Scientist: What surface does this nanobody cover on its target, the FKBP-type domain of mouse FKBP6?

Colleague: A patch of loops and short helices, with exposed backbone and several hydrophobic side chains. The structures and binding outcomes we discuss are all computed, not measured.

Scientist: Here is the target: DASVLVKYSGYLEHMDKPFDSNCFRKTPRLMKLGEDITLWGMELGLLSMRKGELARFLFKPAYAYGTLGCPPLIPPNATVLFEIELIDFL

And the starting nanobody, numbered sequentially rather than by an antibody scheme: EVQLVESGGGLVQTGDSLRLSCAASGSLFGVYQAAWFRQAPGKQRELVARVWSGGGTQYADFAKVRFTISRDTAKQTVYLQMSSLRPEDTAVYYCAVEVRRRGYWGQGTQVTVSS

Here is the predicted structure of the unmutated complex.
Amino acid sequence: DASVLVKYSGYLEHMDKPFDSNCFRKTPRLMKLGEDITLWGMELGLLSMRKGELARFLFKPAYAYGTLGCPPLIPPNATVLFEIELIDFL
Amino acid sequence: EVQLVESGGGLVQTGDSLRLSCAASGSLFGVYQAAWFRQAPGKQRELVARVWSGGGTQYADFAKVRFTISRDTAKQTVYLQMSSLRPEDTAVYYCAVEVRRRGYWGQGTQVTVSS
């Protein structure tokens, strides 16, 4: 039930343009684990990070959007790359 | 083998509420997620809401305030409570579940919101 202050970008494998990002916003996003951040891979990734860390994670479908995907942007069985900057724990 | 049957759709007026139900036959043991998607004429299918096996949820931006996904595991049923409906919500709504790395889809239920 922790809150984190993060910047992130999510990409389909081999794509330069993110399907989801808050990196270009001026203000990092305050997000609550389990409520605002429910993607399994992202939750696990954030728990492994230190304050101030910038990390990249490759999430196979079982840790991301699975066989259902998230149309229209994320197809079934997609591996996704997340670049996450953990700015603070609160 | 899982089969899904949606119900609860229909013709309603702007501002009305509807509750969609998705009843599953077959075993949902090992379910990873359940979700509702929708597809309006001439548009691509899009996520409305999903719930993962651990209980976490994800909503599309248009749904965050007005719609709620829930599950009744005993009845093997997934619900979508929709409120403050708008003409833009007119679509065929599809239930889907992912069980043991396989995706199963219902045939869809039509929701039509008149102005």
């Amino acid at each position: 039930d922790a809150s984190v202050l993060v910047k992130y970008s999510g990409y389909l494998e081999h794509m330069d343009k993110p399907f989801d990002s808050n990196c270009f916003r001026k203000t990092p996003r305050l997000m609550k684990l389990g409520e605002d951040i429910t993607l399994w891979g992202m939750e696990l990734g954030l728990l492994s990070m230190r304050k101030g860390e910038l990390a990249r994670f490759l999430f196979k479908p079982a840790y991301a959007y699975g066989t259902l995907g998230c149309p229209p942007l994320i197809p079934p069985n997609a591996t996704v790359l997340f670049e996450i900057e953990l700015i603070d724990f609160l | 083998e899982v089969q899904l049957v949606e119900s609860g759709g229909g013709l309603v007026q702007t501002g009305d509420s509807l509750r969609l139900s998705c009843a599953a036959s077959g075993s949902l043991f090992g379910v990873y997620q359940a979700a509702w998607f929708r597809q309006a004429p001439g548009k691509q299918r899009e996520l409305v809401a999903r719930v993962w096996s651990g209980g976490g949820t994800q909503y599309a931006d248009f749904a965050k305030v007005r719609f709620t996904i829930s599950r009744d595991t005993a009845k093997q049923t997934v619900y979508l409570q929709m409120s403050s409906l708008r003409p833009e919500d007119t679509a065929v709504y599809y239930c889907a579940v992912e069980v043991r790395r396989r995706g199963y889809w219902g045939q869809g239920t039509q929701v039509t919101v008149s102005s």

In the first round, does A35R+R50G hurt binding?

Colleague: Yes, the prediction is far worse, with no reliable pose. The binder's Ala35 in CDR1 grazes target Leu68, and its Arg50 in CDR2 hydrogen-bonds to the Gly69 backbone. Crowding by the new arginine or loss of the old one could be responsible. The starting design remains the current lead.

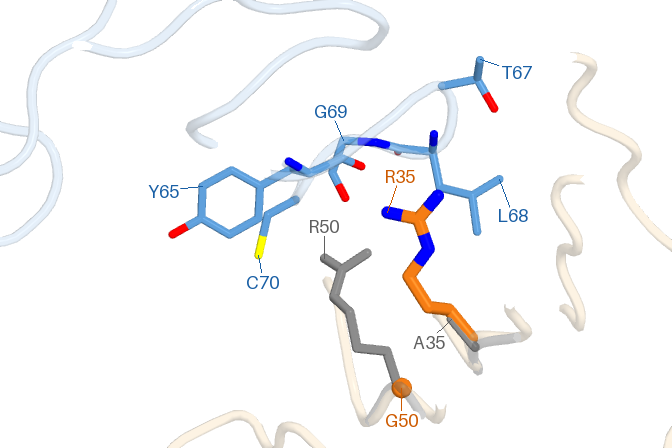
A35R+R50G laid onto the earlier pose near target Leu68 and Gly69, with old side chains gray, new ones orange and target residues blue. Dashes in these pictures mark polar contacts in a single prediction; the description keeps to bonds found in a majority of the models.

Scientist: If I introduce G54R+G56A, does binding go down?

Colleague: No, predicted binding goes up, and both mutations carry forward. In CDR2, Gly54 has no stable contact, whereas Arg54 forms a salt bridge with target Glu43, lies against Trp40 and hydrogen-bonds to the Thr38 backbone. Ala56 turns a glancing contact with Thr38 into packing. Arginine's long, positively charged side chain seems suited to an aromatic ring beside an acid, though either mutation may contribute.

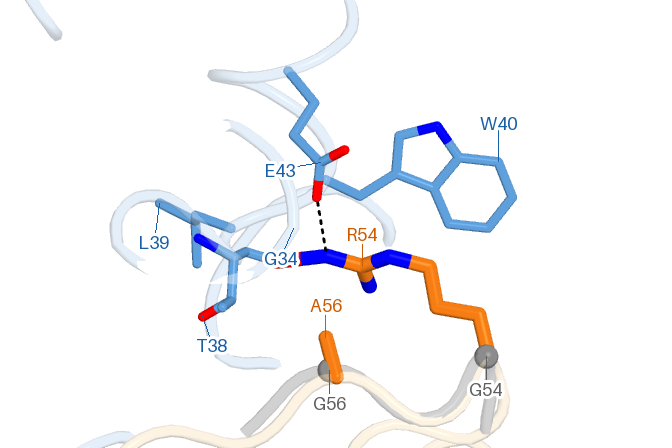
G54R+G56A beside target Thr38, Trp40 and Glu43.

Scientist: Relative to the current lead, is Q33D+R102Q tighter or looser?

Colleague: Much looser, as predicted, and its placement is uncertain. Gln33 in CDR1 hydrogen-bonds to the target's Tyr65 backbone and rests on Leu68, while Arg102 in CDR3 only brushes Thr67. Putting a charge against that leucine may be costly.

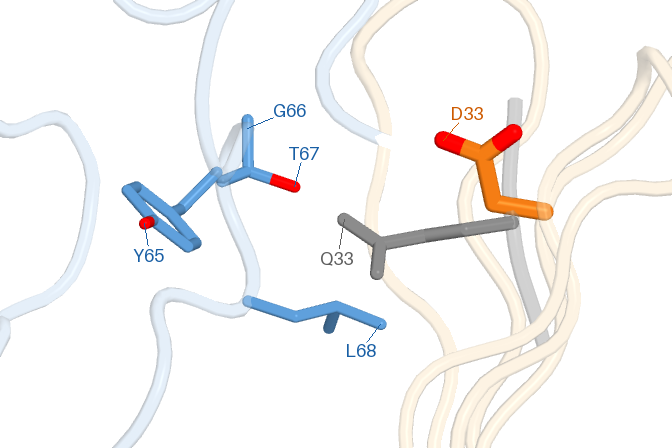
Q33D near target Tyr65 and Leu68.

Scientist: Pick the word for Q33T+A96V: stronger or weaker?

Colleague: Far weaker in the prediction, with no dependable pose. The binder's Gln33 and CDR3 residue Ala96 both touch target Leu68. Threonine and valine branch close to the backbone, which might crowd it.

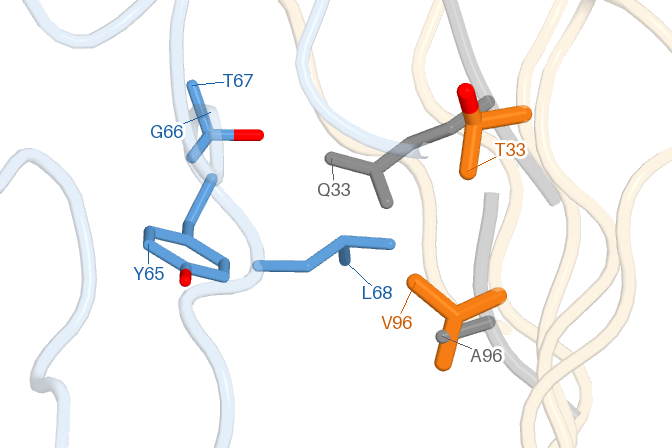
Q33T+A96V around target Leu68.

Scientist: Q58N+R101Y: keep or toss?

Colleague: Toss; predicted binding worsens. In CDR2, Gln58 skims target Thr38, Tyr65 and Cys70, and Asn58 only Thr38. Tyr101 in CDR3 packs against Ala62, which arginine merely grazes. But the binder's Tyr32 loses its hydrogen bond to Ala62, and Trp52 and Arg54 lose theirs to Thr38, which probably outweighs the gain.

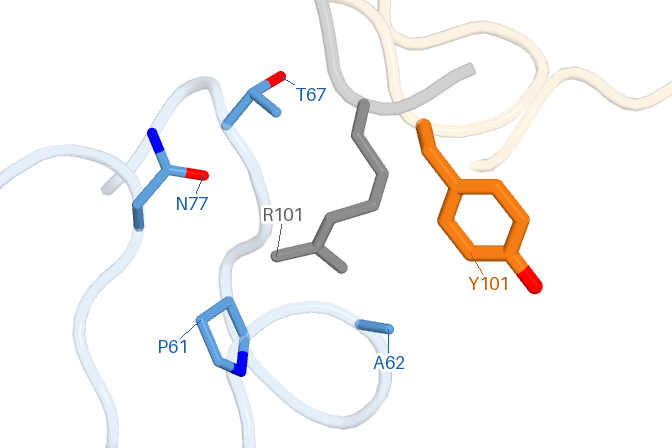
R101Y near target Ala62 and Thr67.

Scientist: Does Y32W+G103I hurt?

Colleague: Yes, predicted binding falls sharply, and no convincing pose emerges. Tyr32 in CDR1 sits on target Ala62 and hydrogen-bonds to the Ala62 and Ala64 backbone. Gly103 in CDR3 lies just beside Thr67 and Leu68. Tryptophan lacks tyrosine's hydroxyl, and isoleucine may not fit where glycine does.

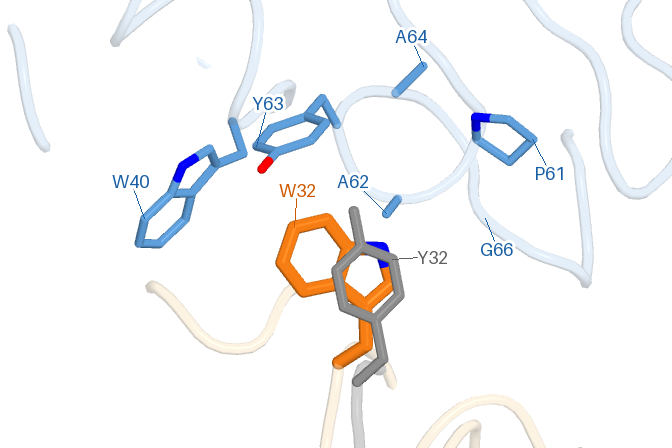
Y32W near target Ala62 and Ala64.

Scientist: With Y32D+A56V, does binding go down?

Colleague: Yes, it is predicted to drop. Val56 packs on target Thr38 as alanine does, but Asp32 keeps none of tyrosine's contacts, perhaps being too short. The binder's Gln33 also loses its bond to Tyr65, and Trp52 its bond to Thr38 and its packing on Leu39.

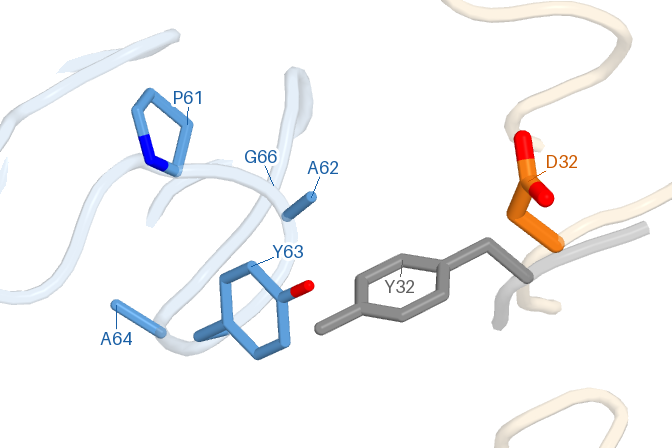
Y32D near target Ala62 and Ala64.

Scientist: Is Q33W+T57K tighter or looser?

Colleague: Tighter by prediction, so it becomes the current lead. Trp33 retains glutamine's contacts with target Tyr65 and Leu68, and its broad ring plausibly suits those hydrophobic neighbors. In CDR2, Thr57 is marginal and Lys57 has no stable contact.

The surroundings shift too. The binder's Tyr32 trades its hydrogen bond to Ala62 for one to the Trp40 backbone and packs on Ala64. Framework Phe37 moves from Leu68 to Cys70, and Trp52 loses its bond to Thr38. Neither mutation can take sole credit.

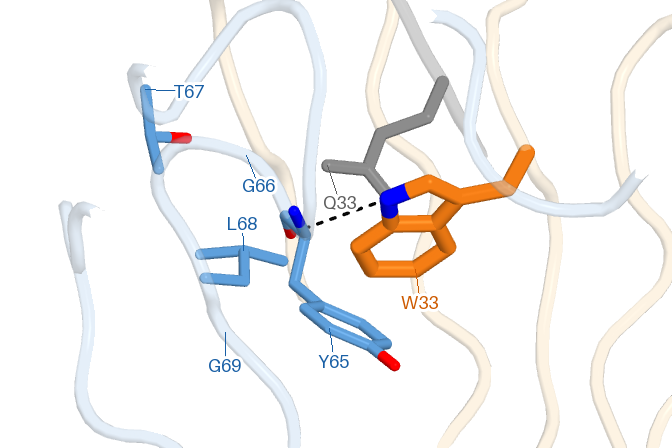
Q33W beside target Tyr65 and Leu68.

Scientist: Y32G+R102K: stronger or weaker?

Colleague: Much weaker, the model predicts, without a trustworthy pose. Glycine removes the ring and hydroxyl that the binder's Tyr32 sets against target Trp40 and Ala64. That seems likelier to matter than a conservative swap at Arg102, which hardly reaches Thr67.

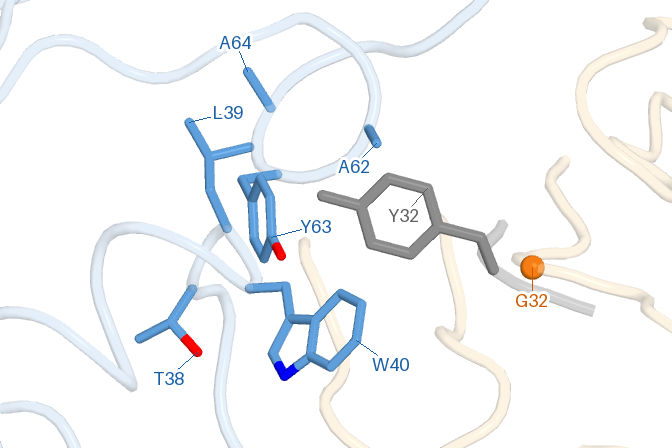
Y32G near target Trp40 and Ala64.

Scientist: Keep or toss F29S+R50S+S53M?

Colleague: Keep; predicted binding improves, and all three join the current lead. In CDR2, Met53 lays a flexible hydrophobic chain on target Trp40, where serine has no steady contact. CDR1 position 29 stays off the target. Ser50 gives up arginine's packing on Cys70, while the binder's Trp33 gains Tyr65 and Cys70, and Ala96 gains Leu68. The smaller serine may make room for the tryptophan. Evidently Arg50 is dispensable in this setting.

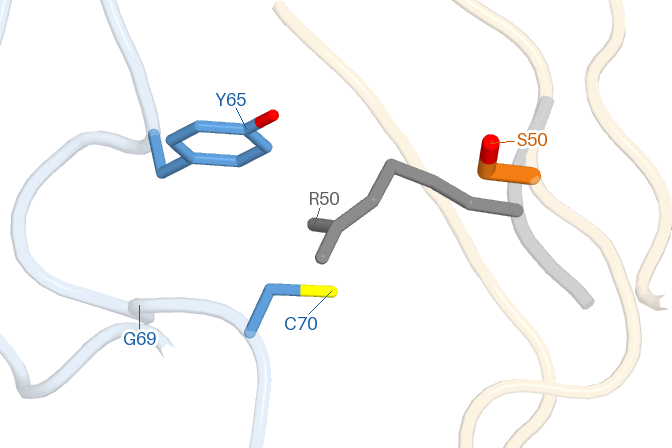
R50S near target Tyr65, Gly69 and Cys70.

Scientist: Does A56S+R101I hurt?

Colleague: Yes, severely in the prediction, which leaves the pose unresolved. The binder's Ala56 packs on target Asp36 and Thr38, while Arg101 just brushes Ala62 and Thr67. Those modest contacts don't explain such a large loss.

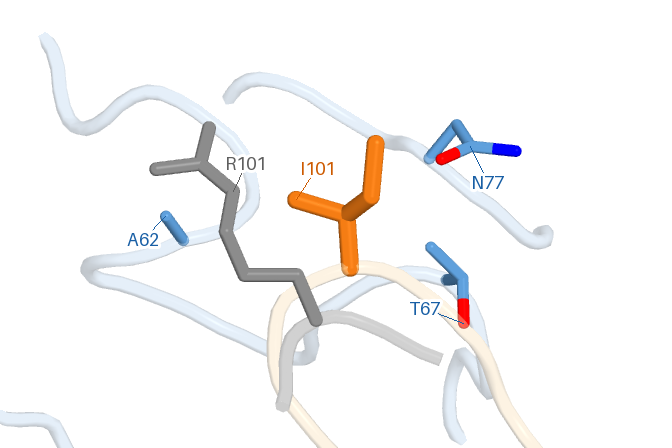
R101I laid onto the earlier pose near target Ala62 and Thr67.

Scientist: If I introduce Y32F+R54K+R101N, does binding go down?

Colleague: Yes, predicted binding drops steeply. Without the hydroxyl, Phe32 still touches target Trp40 but loses tyrosine's backbone hydrogen bonds to Trp40, Tyr63 and Ala64, and its packing on Ala64. Lys54 keeps the Glu43 salt bridge but leaves Trp40 for Gly34. Asn101 is as peripheral as arginine. The binder's Trp33 picks up Gly69 but loses Cys70 and its bond to Tyr65. A ring and a charge alone appear insufficient.

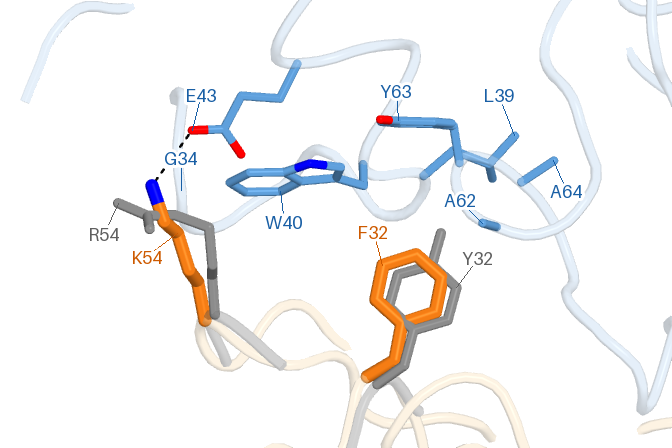
Y32F+R54K near target Trp40, Glu43 and Ala64.

Scientist: Is K57T+E98D tighter or looser?

Colleague: Far looser, by prediction. Glu98 in CDR3 lies along target Gly66 to Leu68, hydrogen-bonding to the Thr67 side chain and the backbone of Thr67 and Leu68. Asp98 keeps only the Thr67 backbone bond and Leu68 packing, and the binder's Tyr32 loses its bond to Tyr63. Position 57 hardly engages either way, so I suspect aspartate's shorter reach.

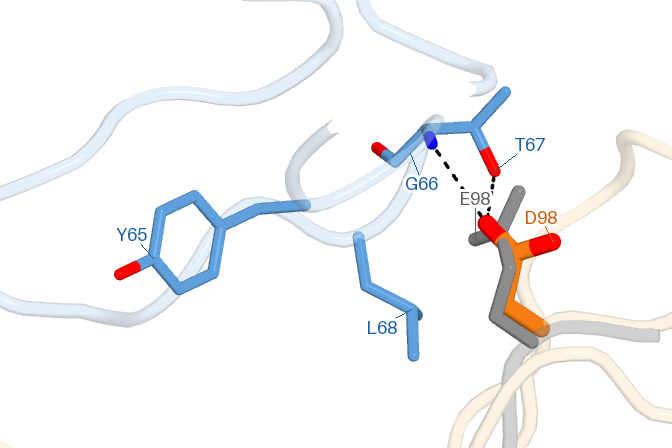
E98D beside target Gly66, Thr67 and Leu68.

Scientist: Y32F+W52A: stronger or weaker?

Colleague: Predicted to be much weaker, with no credible pose. The binder again gives up Tyr32's hydroxyl, along with the CDR2 tryptophan ring covering target Thr38, Leu39 and Tyr65. Alanine probably leaves a gap there.

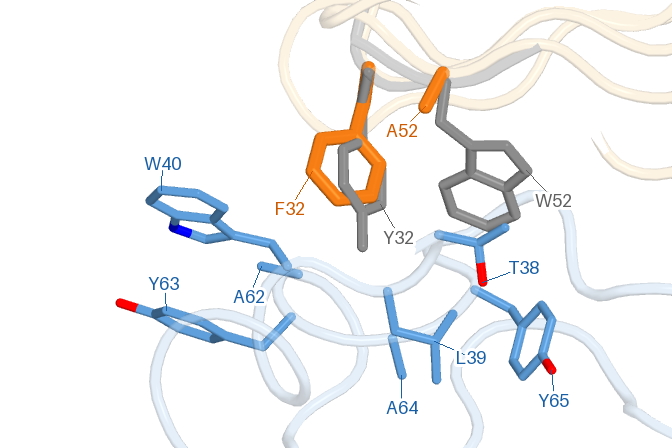
Y32F+W52A laid onto the earlier pose near target Leu39, Trp40 and Tyr65.

Scientist: W33Q+R54N: keep or toss?

Colleague: Toss; predicted binding is far worse and the pose uncertain. The binder's Trp33 spans target Tyr65, Leu68 and Cys70, and its Arg54 touches Trp40 and pairs with Glu43. Glutamine offers less surface, though earlier leads manage with it, and neutral asparagine cannot form a salt bridge.

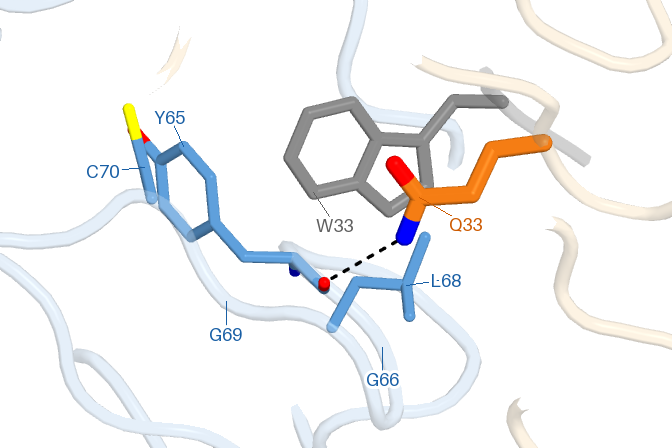
W33Q near target Tyr65, Leu68 and Cys70.

Scientist: Does Y32W+E98D hurt?

Colleague: Yes, heavily in the prediction, and no reliable pose remains. The binder's Tyr32 and Glu98 both hydrogen-bond to target backbone, around Ala64 and Thr67 respectively. Changing their shape and reach probably disturbs both anchors.

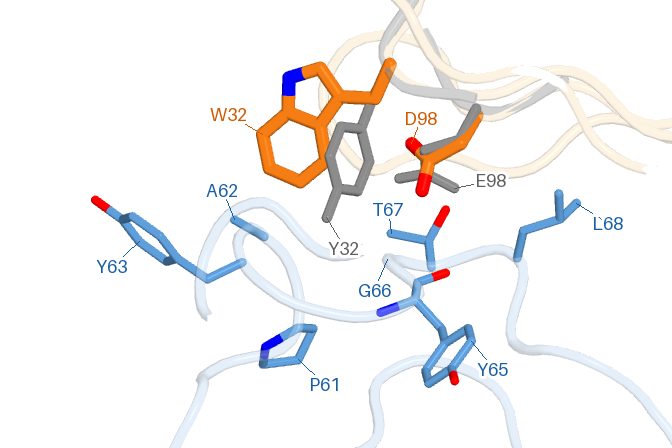
Y32W+E98D laid onto the earlier pose near target Tyr63, Thr67 and Leu68.

Scientist: And with M53F+G103S, does binding go down?

Colleague: Yes, predicted binding plunges, and the placement is doubtful. The binder's Met53 rests on target Trp40, and Gly103's backbone now hydrogen-bonds to Thr67. A rigid ring may fit less well than methionine, or serine may disfavor the backbone shape glycine allows.

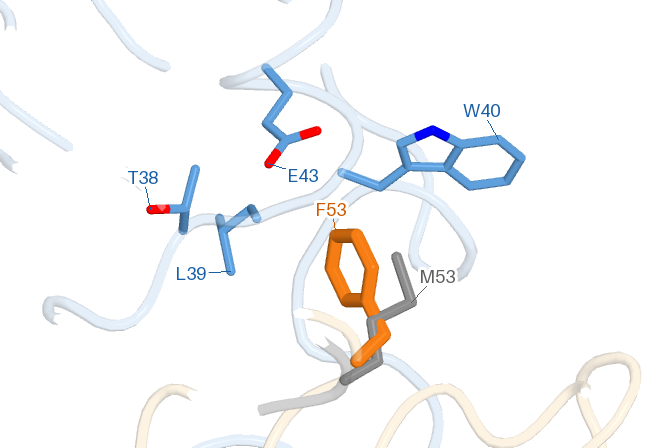
M53F near target Trp40 and Glu43.

Scientist: Which design comes out best overall?

Colleague: The one carrying F29S+Q33W+R50S+S53M+G54R+G56A+T57K. It is predicted to bind far better than the start, with a confidently modelled interface.

Its sequence is: EVQLVESGGGLVQTGDSLRLSCAASGSLSGVYWAAWFRQAPGKQRELVASVWMRGAKQYADFAKVRFTISRDTAKQTVYLQMSSLRPEDTAVYYCAVEVRRRGYWGQGTQVTVSS

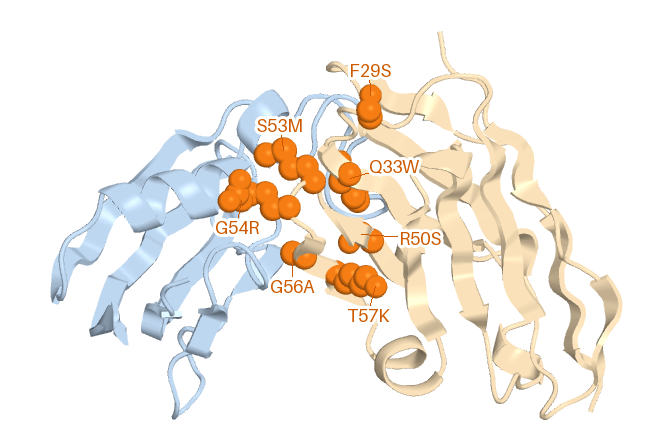
The final complex, with the target pale blue, the binder pale orange and side chains that differ from the start as orange spheres.

Scientist: So what does this target want from a binder?

Colleague: The predictions favor hydrophobic cover combined with hydrogen bonds to exposed backbone. For those bonds, they favor tyrosine at binder position 32, reaching target Trp40, Tyr63 and Ala64, and glutamate at 98, reaching Thr67 and Leu68. For cover, they favor tryptophans at 33 and 52 around target Tyr65, flexible methionine at 53 on Trp40, and arginine at 54 spanning Trp40 and Glu43. The binder's framework residues Phe37, Gln44, Leu47 and Trp105 cover the target's stretch from Leu68 to Pro72.

Small residues suit binder positions 50, 56, 96 and 103. The predictions argue against replacing Tyr32, shortening Glu98, putting aspartate or threonine at 33, or changing Arg54, even to lysine. Every variant altering the binder's peripheral Arg101 or Arg102 also fares worse. Because the mutations always come in groups, each single-position preference remains an inference.